Biochemist: The target is a bacterial DUF503 domain-containing protein: MVVGIMTVEIFLGDAFSLKEKRQVVKSVIERLKNRFNVSVAEVGKQNDLQWAVIGMACVSNSTEHVESQMDHILNFMNGDGRFSVEEIEREVQHF

The starting antibody Fv, numbered sequentially along each chain, is: VH: QVQLVQSGAEVKKPGASVKVSCKAFGYTLTRLVVHWVRQAPGQGLEWVGWINPYNGVTNYAQKFQGRVTMTRDTSISTAYMELSRLRSDDTAVYYCARNERLSLNVKIWGQGTMVTVSS VL: DIQMTQSPSSVSASVGDRVTIACRASESILNYLNWYQQRPGKAPQLLIYAASNLESGVPSRFSGSGSGTDFTLTINSLQPEDFATYYCQQLFDFRWTFGGGTKLEIK

Predicted complex (target, then binder):
């Protein structure tokens, strides 16, 4: 069993309220869940006005498939004009 | 108020390259993805690709992969699209476009740049 | 990539008519669908975003509906200024794809 784990820190430079930020974050999570077979949640900076941390996990029997899926997720997120991707941490674990 | 202003019309011969510019006013280019869309005379809209000016990451439609290059110069708030090995069916109006603040509505379009490829 | 099929390709109609334009996605795009109006020689103008939300300044005779794969733009009581070309667009995955367009012509 191969597990991919990724955290992505995003910056919402145009957010002027926590409500605005949280609406975008909710939308990002919804789209990720519907586009990819991935577990995803906001895992950090929940009370920060302009920053959020999105945590993700996926499972497969192939390291190649897990790496490719994380790459596709990042490309998907980099196309979103509502925020910028600032920090990425990812790893692959074998069980 | 946010505006995108594009470079002027171009006439090119087959085999040449063209580079279209898209200058942003009223916001910092580095925060927001810029899309390029073209439209041949009498035809529909066709997505070319996007550039994320913050990190320079690009994504191109399969049809243009290997012939298109998107770049930016953040010091002058300008995005570029270069199309190489031009052929007559590349004749089109080329638009740049982007989202409105914190939304996915694409309200902001450049005025378009006519590129004509003829012998 | 996600394919967008738009129908009809053209409509001939009179002022005061009700017109419906359909757009179908090859896979679910949730509600990440825009509608545009385009006049000759001009850039597209956003009418509807997120399938059903009217853009600021767009007349209320325009409405959008649908989610998932099937979407509809409706124009109630056509006006002379509504004779233009209309496009749907998905932006679910940011590899944008457009419908083929619907040219609305005066009868």
């Amino acid at each position: 069993m191969v597990v991919g784990i990724m955290t992505v820190e995003i910056f919402l430079g145009d957010a002027f309220s926590l409500k605005e930020k949280r609406q975008v974050v909710k939308s990002v999570i919804e789209r990720l869940k519907n586009r990819f077979n991935v577990s995803v949640a906001e895992v950090g900076k929940q009370n920060d006005l302009q920053w959020a941390v999105i945590g993700m996990a996926c499972v497969s029997n192939s390291t190649e498939h897990v790496e490719s899926q994380m790459d596709h997720i990042l490309n998907f997120m980099n196309g979103d004009g509502r925020f910028s991707v600032e920090e990425i941490e990812r790893e692959v674990q074998h069980f | 108020q946010v505006q995108l202003v594009q470079s002027g019309a171009e006439v090119k011969k087959p085999g040449a390259s063209v580079k279209v510019s898209c200058k942003a006013f009223g916001y910092t280019l580095t925060r927001l993805v810029v899309h390029w869309v073209r439209q041949a005379p009498g035809q529909g809209l066709e997505w070319v690709g996007w550039i994320n000016p913050y990190n320079g990451v690009t994504n191109y439609a399969q049809k243009f992969q290997g012939r298109v290059t998107m770049t930016r110069d953040t010091s002058i708030s300008t995005a570029y699209m270069e199309l190489s090995r031009l052929r007559s069916d590349d004749t089109a109006v080329y638009y740049c476009a982007r989202n409105e603040r914190l939304s996915l509505n694409v309200k902001i379009w450049g005025q378009g740049t006519m590129v004509t490829v003829s012998s | 990539d996600i394919q967008m099929t738009q129908s009809p390709s053209s409509v001939s109609a009179s002022v005061g008519d009700r017109v419906t334009i359909a757009c179908r996605a090859s896979e679910s795009i949730l509600n990440y669908l825009n509608w545009y109006q385009q006049r000759p020689g001009k850039a597209p103008q956003l009418l509807i975003y997120a399938a059903s939300n009217l853009e600021s300044g767009v007349p209320s005779r325009f409405s959008g509906s649908g989610s998932g794969t099937d979407f509809t733009l409706t124009i109630n009581s056509l006006q002379p200024e509504d004779f233009a070309t209309y496009y749907c667009q998905q932006l679910f995955d940011f590899r944008w794809t457009f419908g083929g367009g619907t040219k609305l012509e005066i009868k």

Structural biologist: All the structures and outcomes here are computational predictions about the interface, not measurements.

Biochemist: The first step is L:W96R, in CDR-L3, where the tryptophan has no steady contact with the target. Would this variant hurt the binder's grip?

Structural biologist: No, it is predicted to improve it, and it becomes the current lead. L:Arg96 hydrogen-bonds to the backbone of target Gly79 and Asp80. Arginine is a good donor to exposed loop carbonyls, which probably outweighs its closeness to the positive target Arg31.

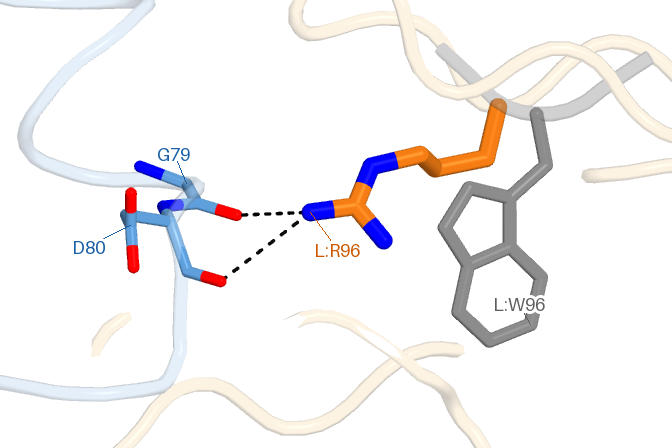
L:W96R beside target Gly79 and Asp80, with the old side chain gray, the new one orange and target residues blue. Dashes in these pictures mark polar contacts in a single prediction; the description keeps to bonds found in a majority of the models.

Biochemist: L:R96G removes that arginine and its reach to the target backbone. Would it strengthen the grip?

Structural biologist: No, the modelled grip weakens greatly. Glycine makes no lasting contact, and H:Asn99 loses its bond to the target Asp80 backbone. The position seems to reward a long hydrogen-bond donor, beyond simply being rid of tryptophan.

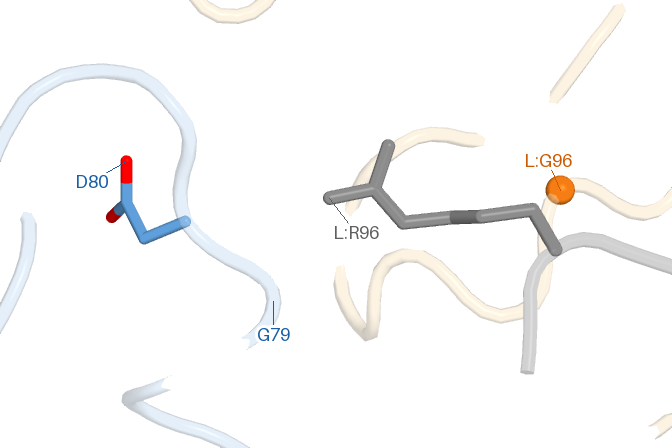
L:R96G with target Gly79 and Asp80.

Biochemist: H:N55D + L:D93S changes a CDR-H2 asparagine bonded to target Asn78 and a CDR-L3 aspartate grazing target Arg35 and Phe76. What's the verdict?

Structural biologist: Unfavorable: much weaker predicted binding. L:Ser93 remains marginal, while H:Asp55 loses the Asn78 bond, and neighboring H:Asn52 and H:Tyr54 each lose one too. Disruption of CDR-H2 is plausible, though the two mutations aren't separated.

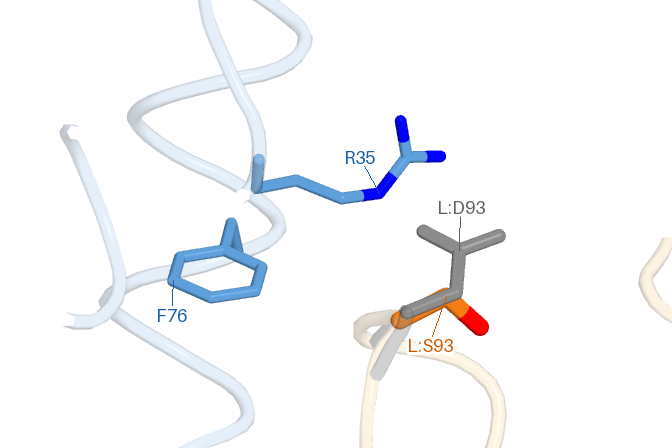
L:D93S with target Arg35 and Phe76.

Biochemist: In CDR-H3, H:Leu104 rests against target Arg31 and Arg82. Is binding preserved, improved or reduced following H:L104W?

Structural biologist: Sharply reduced, in the prediction. Tryptophan lies against the same two arginines, so the contacts don't explain the loss. Its double ring may be too bulky here.

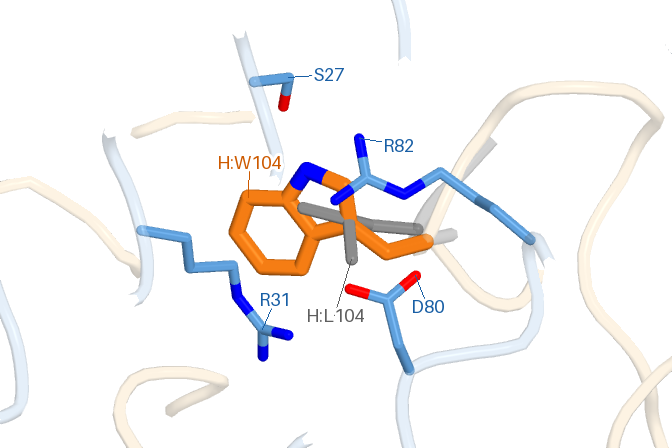
H:L104W among target Ser27, Arg31, Asp80 and Arg82.

Biochemist: L:D93I replaces the aspartate that brushes target Arg35 and Phe76. Would that hurt the grip?

Structural biologist: Yes, it is expected to weaken binding. Isoleucine does pack against Arg35, but H:Asn52 and H:Asn55 lose bonds to target Asn78. The added packing probably can't repay those losses and the removal of a negative charge near an arginine.

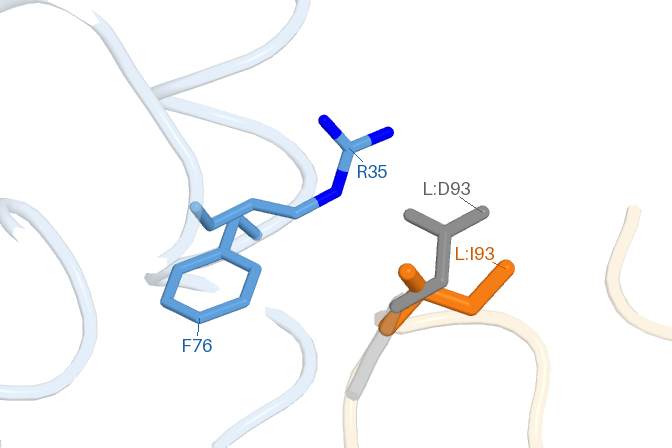
L:D93I with target Arg35 and Phe76.

Biochemist: Next door, L:Phe94 leans on target Asn75 and Phe76. Would L:F94T strengthen the grip?

Structural biologist: Yes, computed binding strengthens, and this becomes the current lead. Threonine keeps the Phe76 contact and touches target Gly79, while the H:Thr58 backbone gains a bond to Asn75. A smaller side chain may let both chains settle better against this helix and the loop after it.

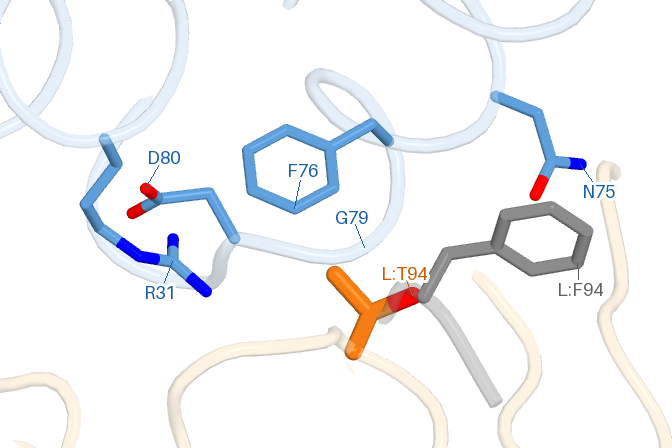
L:F94T among target Arg31, Asn75, Phe76, Gly79 and Asp80.

Biochemist: H:Leu104 now touches target Arg31, Asp80 and Arg82, while L:Glu55 in CDR-L2 has no stable target contact. What's the verdict on H:L104Y + L:E55D?

Structural biologist: Favorable: stronger predicted binding, so both mutations join the current lead. Tyrosine meets the same three residues, L:Asp55 stays out of contact, and L:Tyr32 gains a bond to target Asn34. A single flat ring may fit against the arginines better than tryptophan does, but neither mutation can take the credit alone.

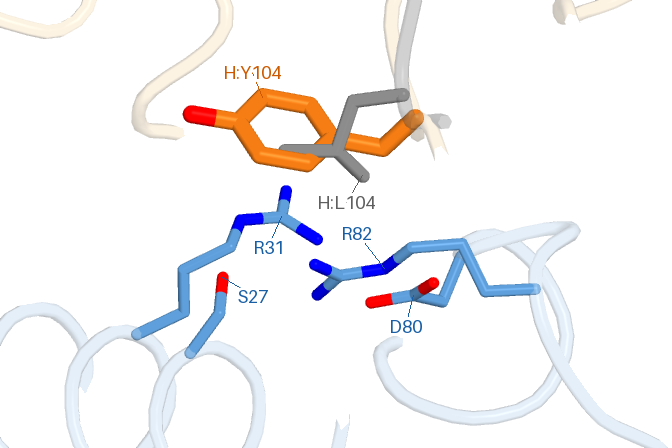
H:L104Y among target Ser27, Arg31, Asp80 and Arg82.

Biochemist: H:Arg31 in CDR-H1 bonds to the target Gly13 backbone and forms a salt bridge with target Asp14. Does H:R31Y preserve, improve or reduce binding?

Structural biologist: Predicted binding is preserved, and the current lead keeps its arginine. Tyrosine lies across target Gly13, Arg82, Phe83 and Ser84 and bonds to the Asp14 backbone. That broader contact apparently offsets the missing salt bridge.

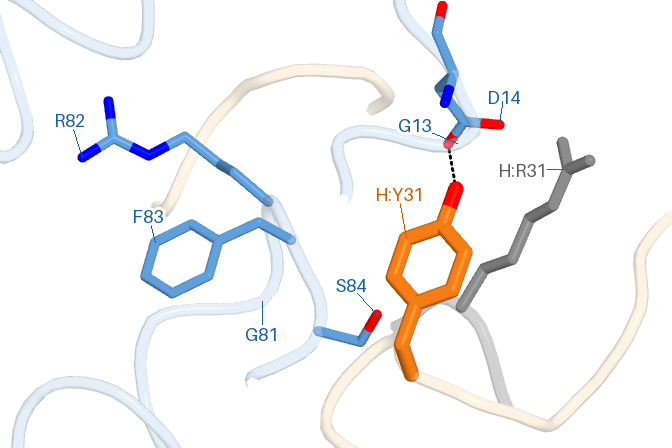
H:R31Y with target Gly13, Asp14 and Gly81 through Ser84.

Biochemist: H:Asn52 in CDR-H2 hydrogen-bonds to both the backbone and the side chain of target Asn78. Would H:N52D hurt the grip?

Structural biologist: Yes, modelled binding weakens. Aspartate only skims Asn78, and the bond from H:Thr58 to target Asn75 disappears. Aspartate has nearly the same shape as asparagine but lacks its amide donor, which is probably what this site needs.

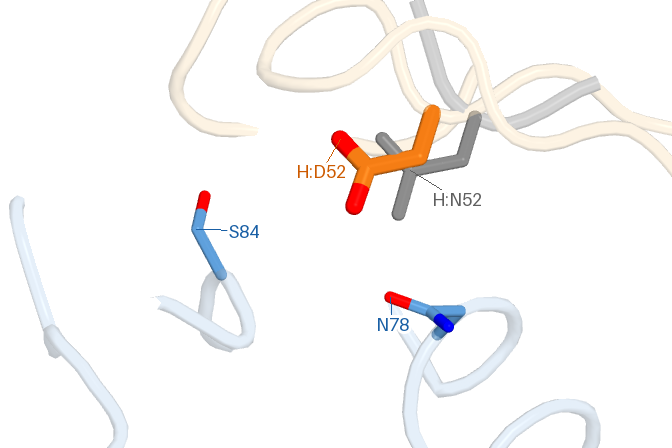
H:N52D with target Asn78 and Ser84.

Biochemist: In the current lead, L:Asp93 forms a salt bridge with target Arg35. Would L:D93W tighten the hold?

Structural biologist: No, the predicted hold loosens. Tryptophan rests on target Arg35 and Phe36, but the salt bridge goes, as does the backbone bond from L:Leu91 to target Arg31. As with isoleucine, hydrophobic contact seems a poor trade for a complementary charge.

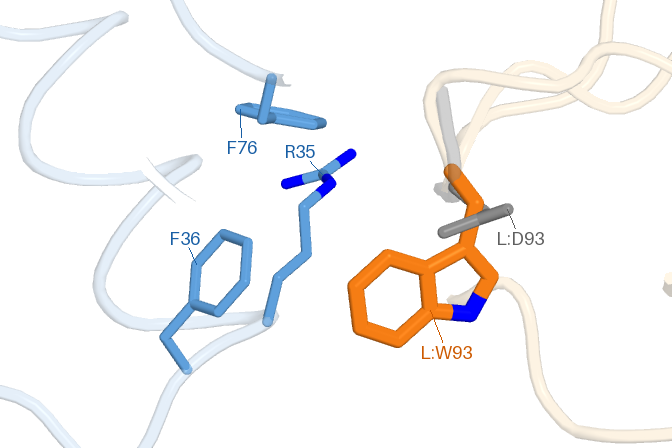
L:D93W with target Arg35, Phe36 and Phe76.

Biochemist: H:Val33 in CDR-H1 sits against target Gly79 and Gly81. What's the verdict on H:V33D?

Structural biologist: Unfavorable: far weaker computed binding. Aspartate retains only the Gly81 contact, and H:Asn52 loses both bonds to target Asn78. Glycines offer mostly backbone, so a charge pressed against them probably sheds water without finding a good partner.

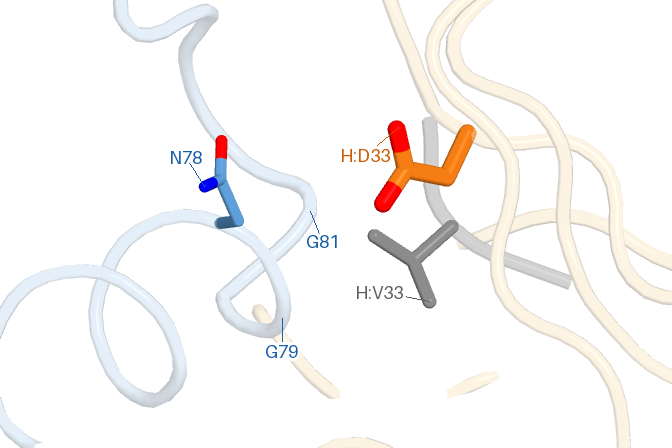
H:V33D with target Asn78, Gly79 and Gly81.

Biochemist: H:N52D + L:R96Q changes the asparagine bonded to target Asn78 and the arginine lying near target Arg31. Is binding preserved, improved or reduced?

Structural biologist: It is predicted to be greatly reduced. The variant can't be placed reliably on the target, so its contacts are unknown. The drop is larger than with H:N52D alone, suggesting that losing L:Arg96 adds harm despite removing a possible charge repulsion.

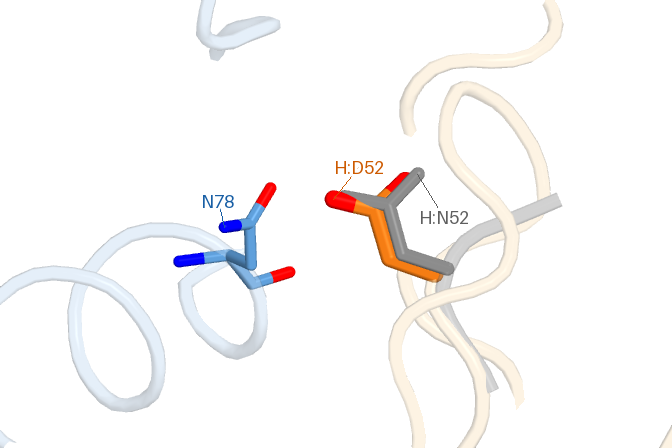
H:N52D near target Asn78, with the variant laid onto the earlier design's pose.

Biochemist: H:Trp50 in CDR-H2 covers target Asn75, Asn78 and Gly79, while L:Tyr32 in CDR-L1 touches target Arg31 and bonds to Asn34. Would H:W50N + L:Y32E hurt the grip?

Structural biologist: Yes, severely, according to the prediction. L:Glu32 forms salt bridges with target Arg31 and Arg35, but H:Asn50 makes no steady contact and the binder shifts. The new charge pairs apparently can't compensate for losing two aromatic surfaces, though each mutation's share is unclear.

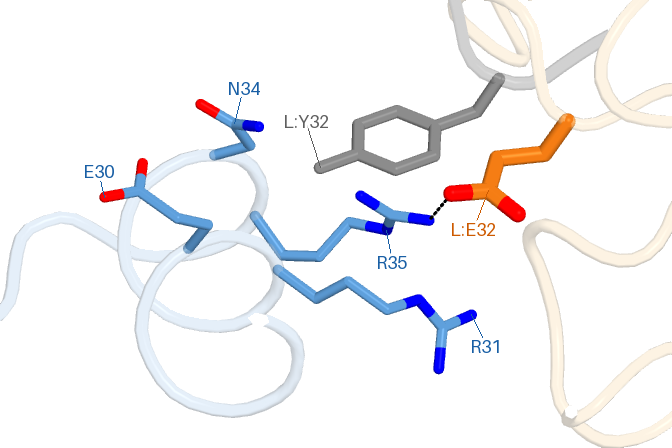
L:Y32E with target Glu30, Arg31, Asn34 and Arg35.

Biochemist: L:Leu91 in CDR-L3 bonds to target Arg31 through its own backbone. Would L:L91Y strengthen the grip?

Structural biologist: No, the modelled grip weakens. Tyrosine keeps that bond and adds no contact of its own. Elsewhere H:Arg31 loses its salt bridge to target Asp14, but the local contacts offer no clear explanation.

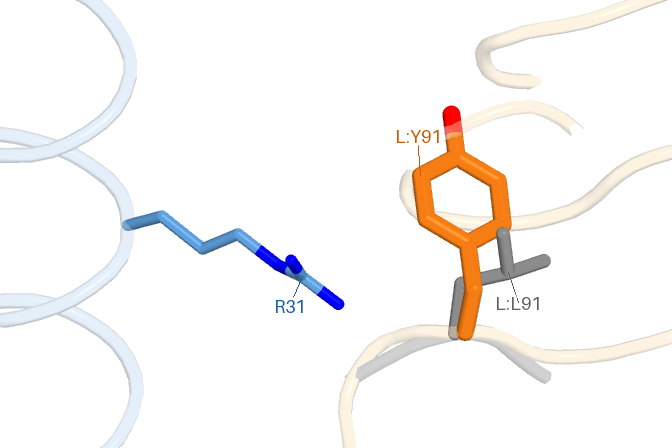
L:L91Y beside target Arg31.

Biochemist: H:V33L + L:Y32I alters the valine on target Gly79 and Gly81 and the tyrosine on target Arg31 and Asn34. What's the verdict on this step?

Structural biologist: Unfavorable: binding is expected to be much weaker. Leucine still meets both glycines, but isoleucine loses Asn34, and H:Arg31 gives up its bonds to target Gly13 and Asp14. Either crowding at the glycines or the missing tyrosine hydroxyl could be responsible.

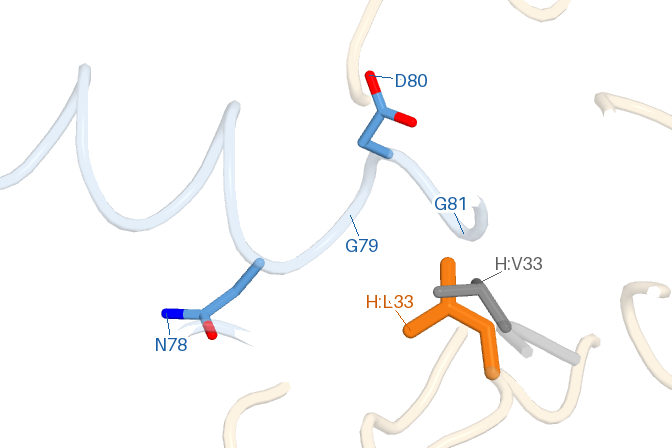
H:V33L with target Asn78, Gly79, Asp80 and Gly81.

Biochemist: H:N52L puts a nonpolar side chain where asparagine bonds to target Asn78. Is binding preserved, improved or reduced?

Structural biologist: Reduced, in the model. Leucine touches Asn78 without bonding to it, and H:Arg31 again loses its bonds to target Gly13 and Asp14. Together with the aspartate result, this suggests the amide matters more than filling the space.

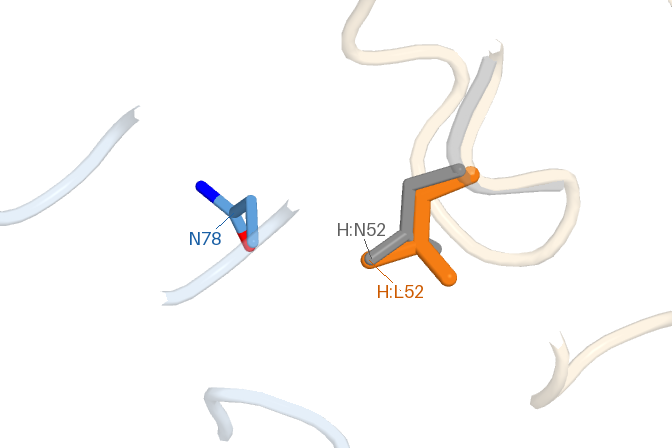
H:N52L beside target Asn78.

Biochemist: In CDR-H3, H:Ser103 just grazes target Arg82, and H:Tyr104 lies on target Arg31, Asp80 and Arg82. Would H:S103F + H:Y104H hurt the grip?

Structural biologist: Yes, predicted binding falls steeply. The binder moves, with H:Phe103 bonding backbone to backbone with target Gly81 and H:His104 bonding to target Asn78. H:Leu102 leaves target Asp14 and Ala15. The pair probably unseats CDR-H3, and I can't assign that to either mutation.

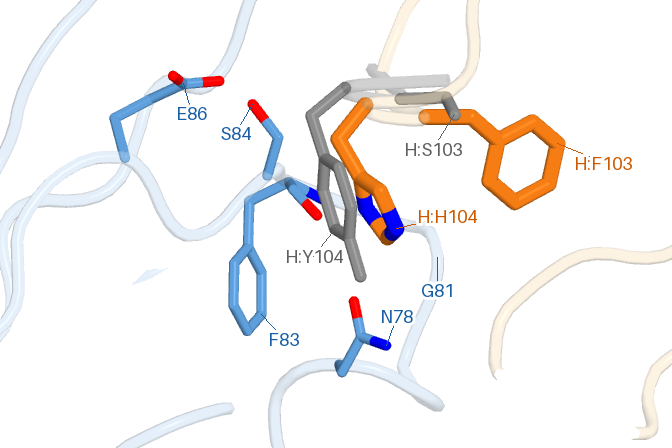
H:S103F + H:Y104H with target Asn78, Gly81, Phe83, Ser84 and Glu86, with the old binder laid onto the new pose.

Biochemist: H:R31N shortens the side chain that holds target Gly13 and Asp14. Would it strengthen the grip?

Structural biologist: No, computed binding weakens. Asparagine makes only glancing contacts with target Asp14, Gly81, Phe83 and Ser84. It seems to supply neither arginine's salt bridge nor the broad packing that lets tyrosine compensate.

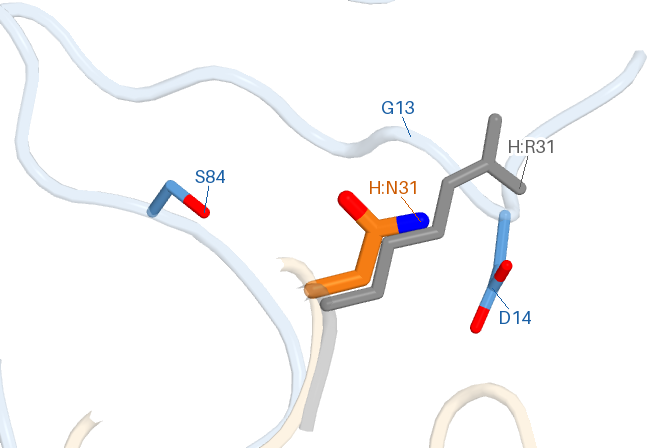
H:R31N with target Gly13, Asp14 and Ser84.

Biochemist: Which design comes out best overall?

Structural biologist: The one carrying H:L104Y + L:E55D + L:F94T + L:W96R, which is predicted to bind far better than the start, with a confidently modelled interface. Its sequence is: VH: QVQLVQSGAEVKKPGASVKVSCKAFGYTLTRLVVHWVRQAPGQGLEWVGWINPYNGVTNYAQKFQGRVTMTRDTSISTAYMELSRLRSDDTAVYYCARNERLSYNVKIWGQGTMVTVSS VL: DIQMTQSPSSVSASVGDRVTIACRASESILNYLNWYQQRPGKAPQLLIYAASNLDSGVPSRFSGSGSGTDFTLTINSLQPEDFATYYCQQLFDTRRTFGGGTKLEIK

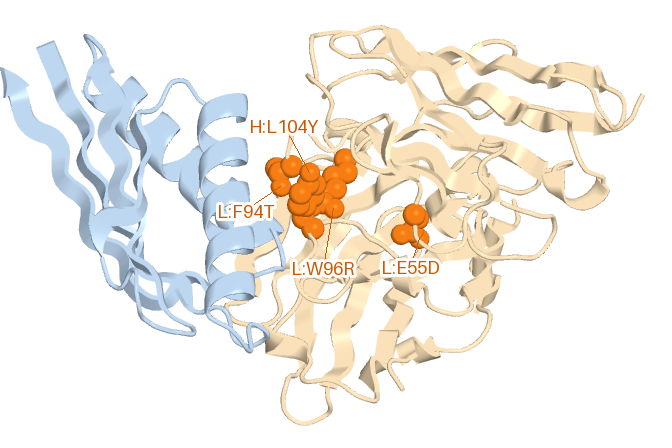
The whole final complex, with the target pale blue, the binder pale orange and side chains that differ from the start as orange spheres.

Biochemist: So what does this target want from a binder?

Structural biologist: The predictions favor a close fit around target Asn75 through Arg82. That means amides at H:Asn52 and H:Asn55 for target Asn78, the broad ring of H:Trp50, and a small nonpolar H:Val33 against the glycines. They also favor a long donor at L:Arg96, a compact L:Thr94 and tyrosine at H:104. The evidence for H:Trp50, H:Asn55 and H:Tyr104 comes from paired mutations, so it is less certain.

On the target helix bearing Arg31, Asn34 and Arg35, the preferred design uses L:Tyr32 and L:Phe92 for packing and L:Asp93 for opposite charge. At the target's Gly13 to Phe16 loop, H:31 does well with either arginine's charge or tyrosine's breadth. H:Arg101 and H:Leu102 also hold that loop, although no step varies them.

The predictions argue against acids at H:33 or H:52, hydrophobic replacements for H:Asn52 or L:Asp93, tryptophan at H:104, tyrosine at L:91, and short side chains at H:31 or L:96. A new local contact often fails to help modelled binding when hydrogen bonds elsewhere are lost with it.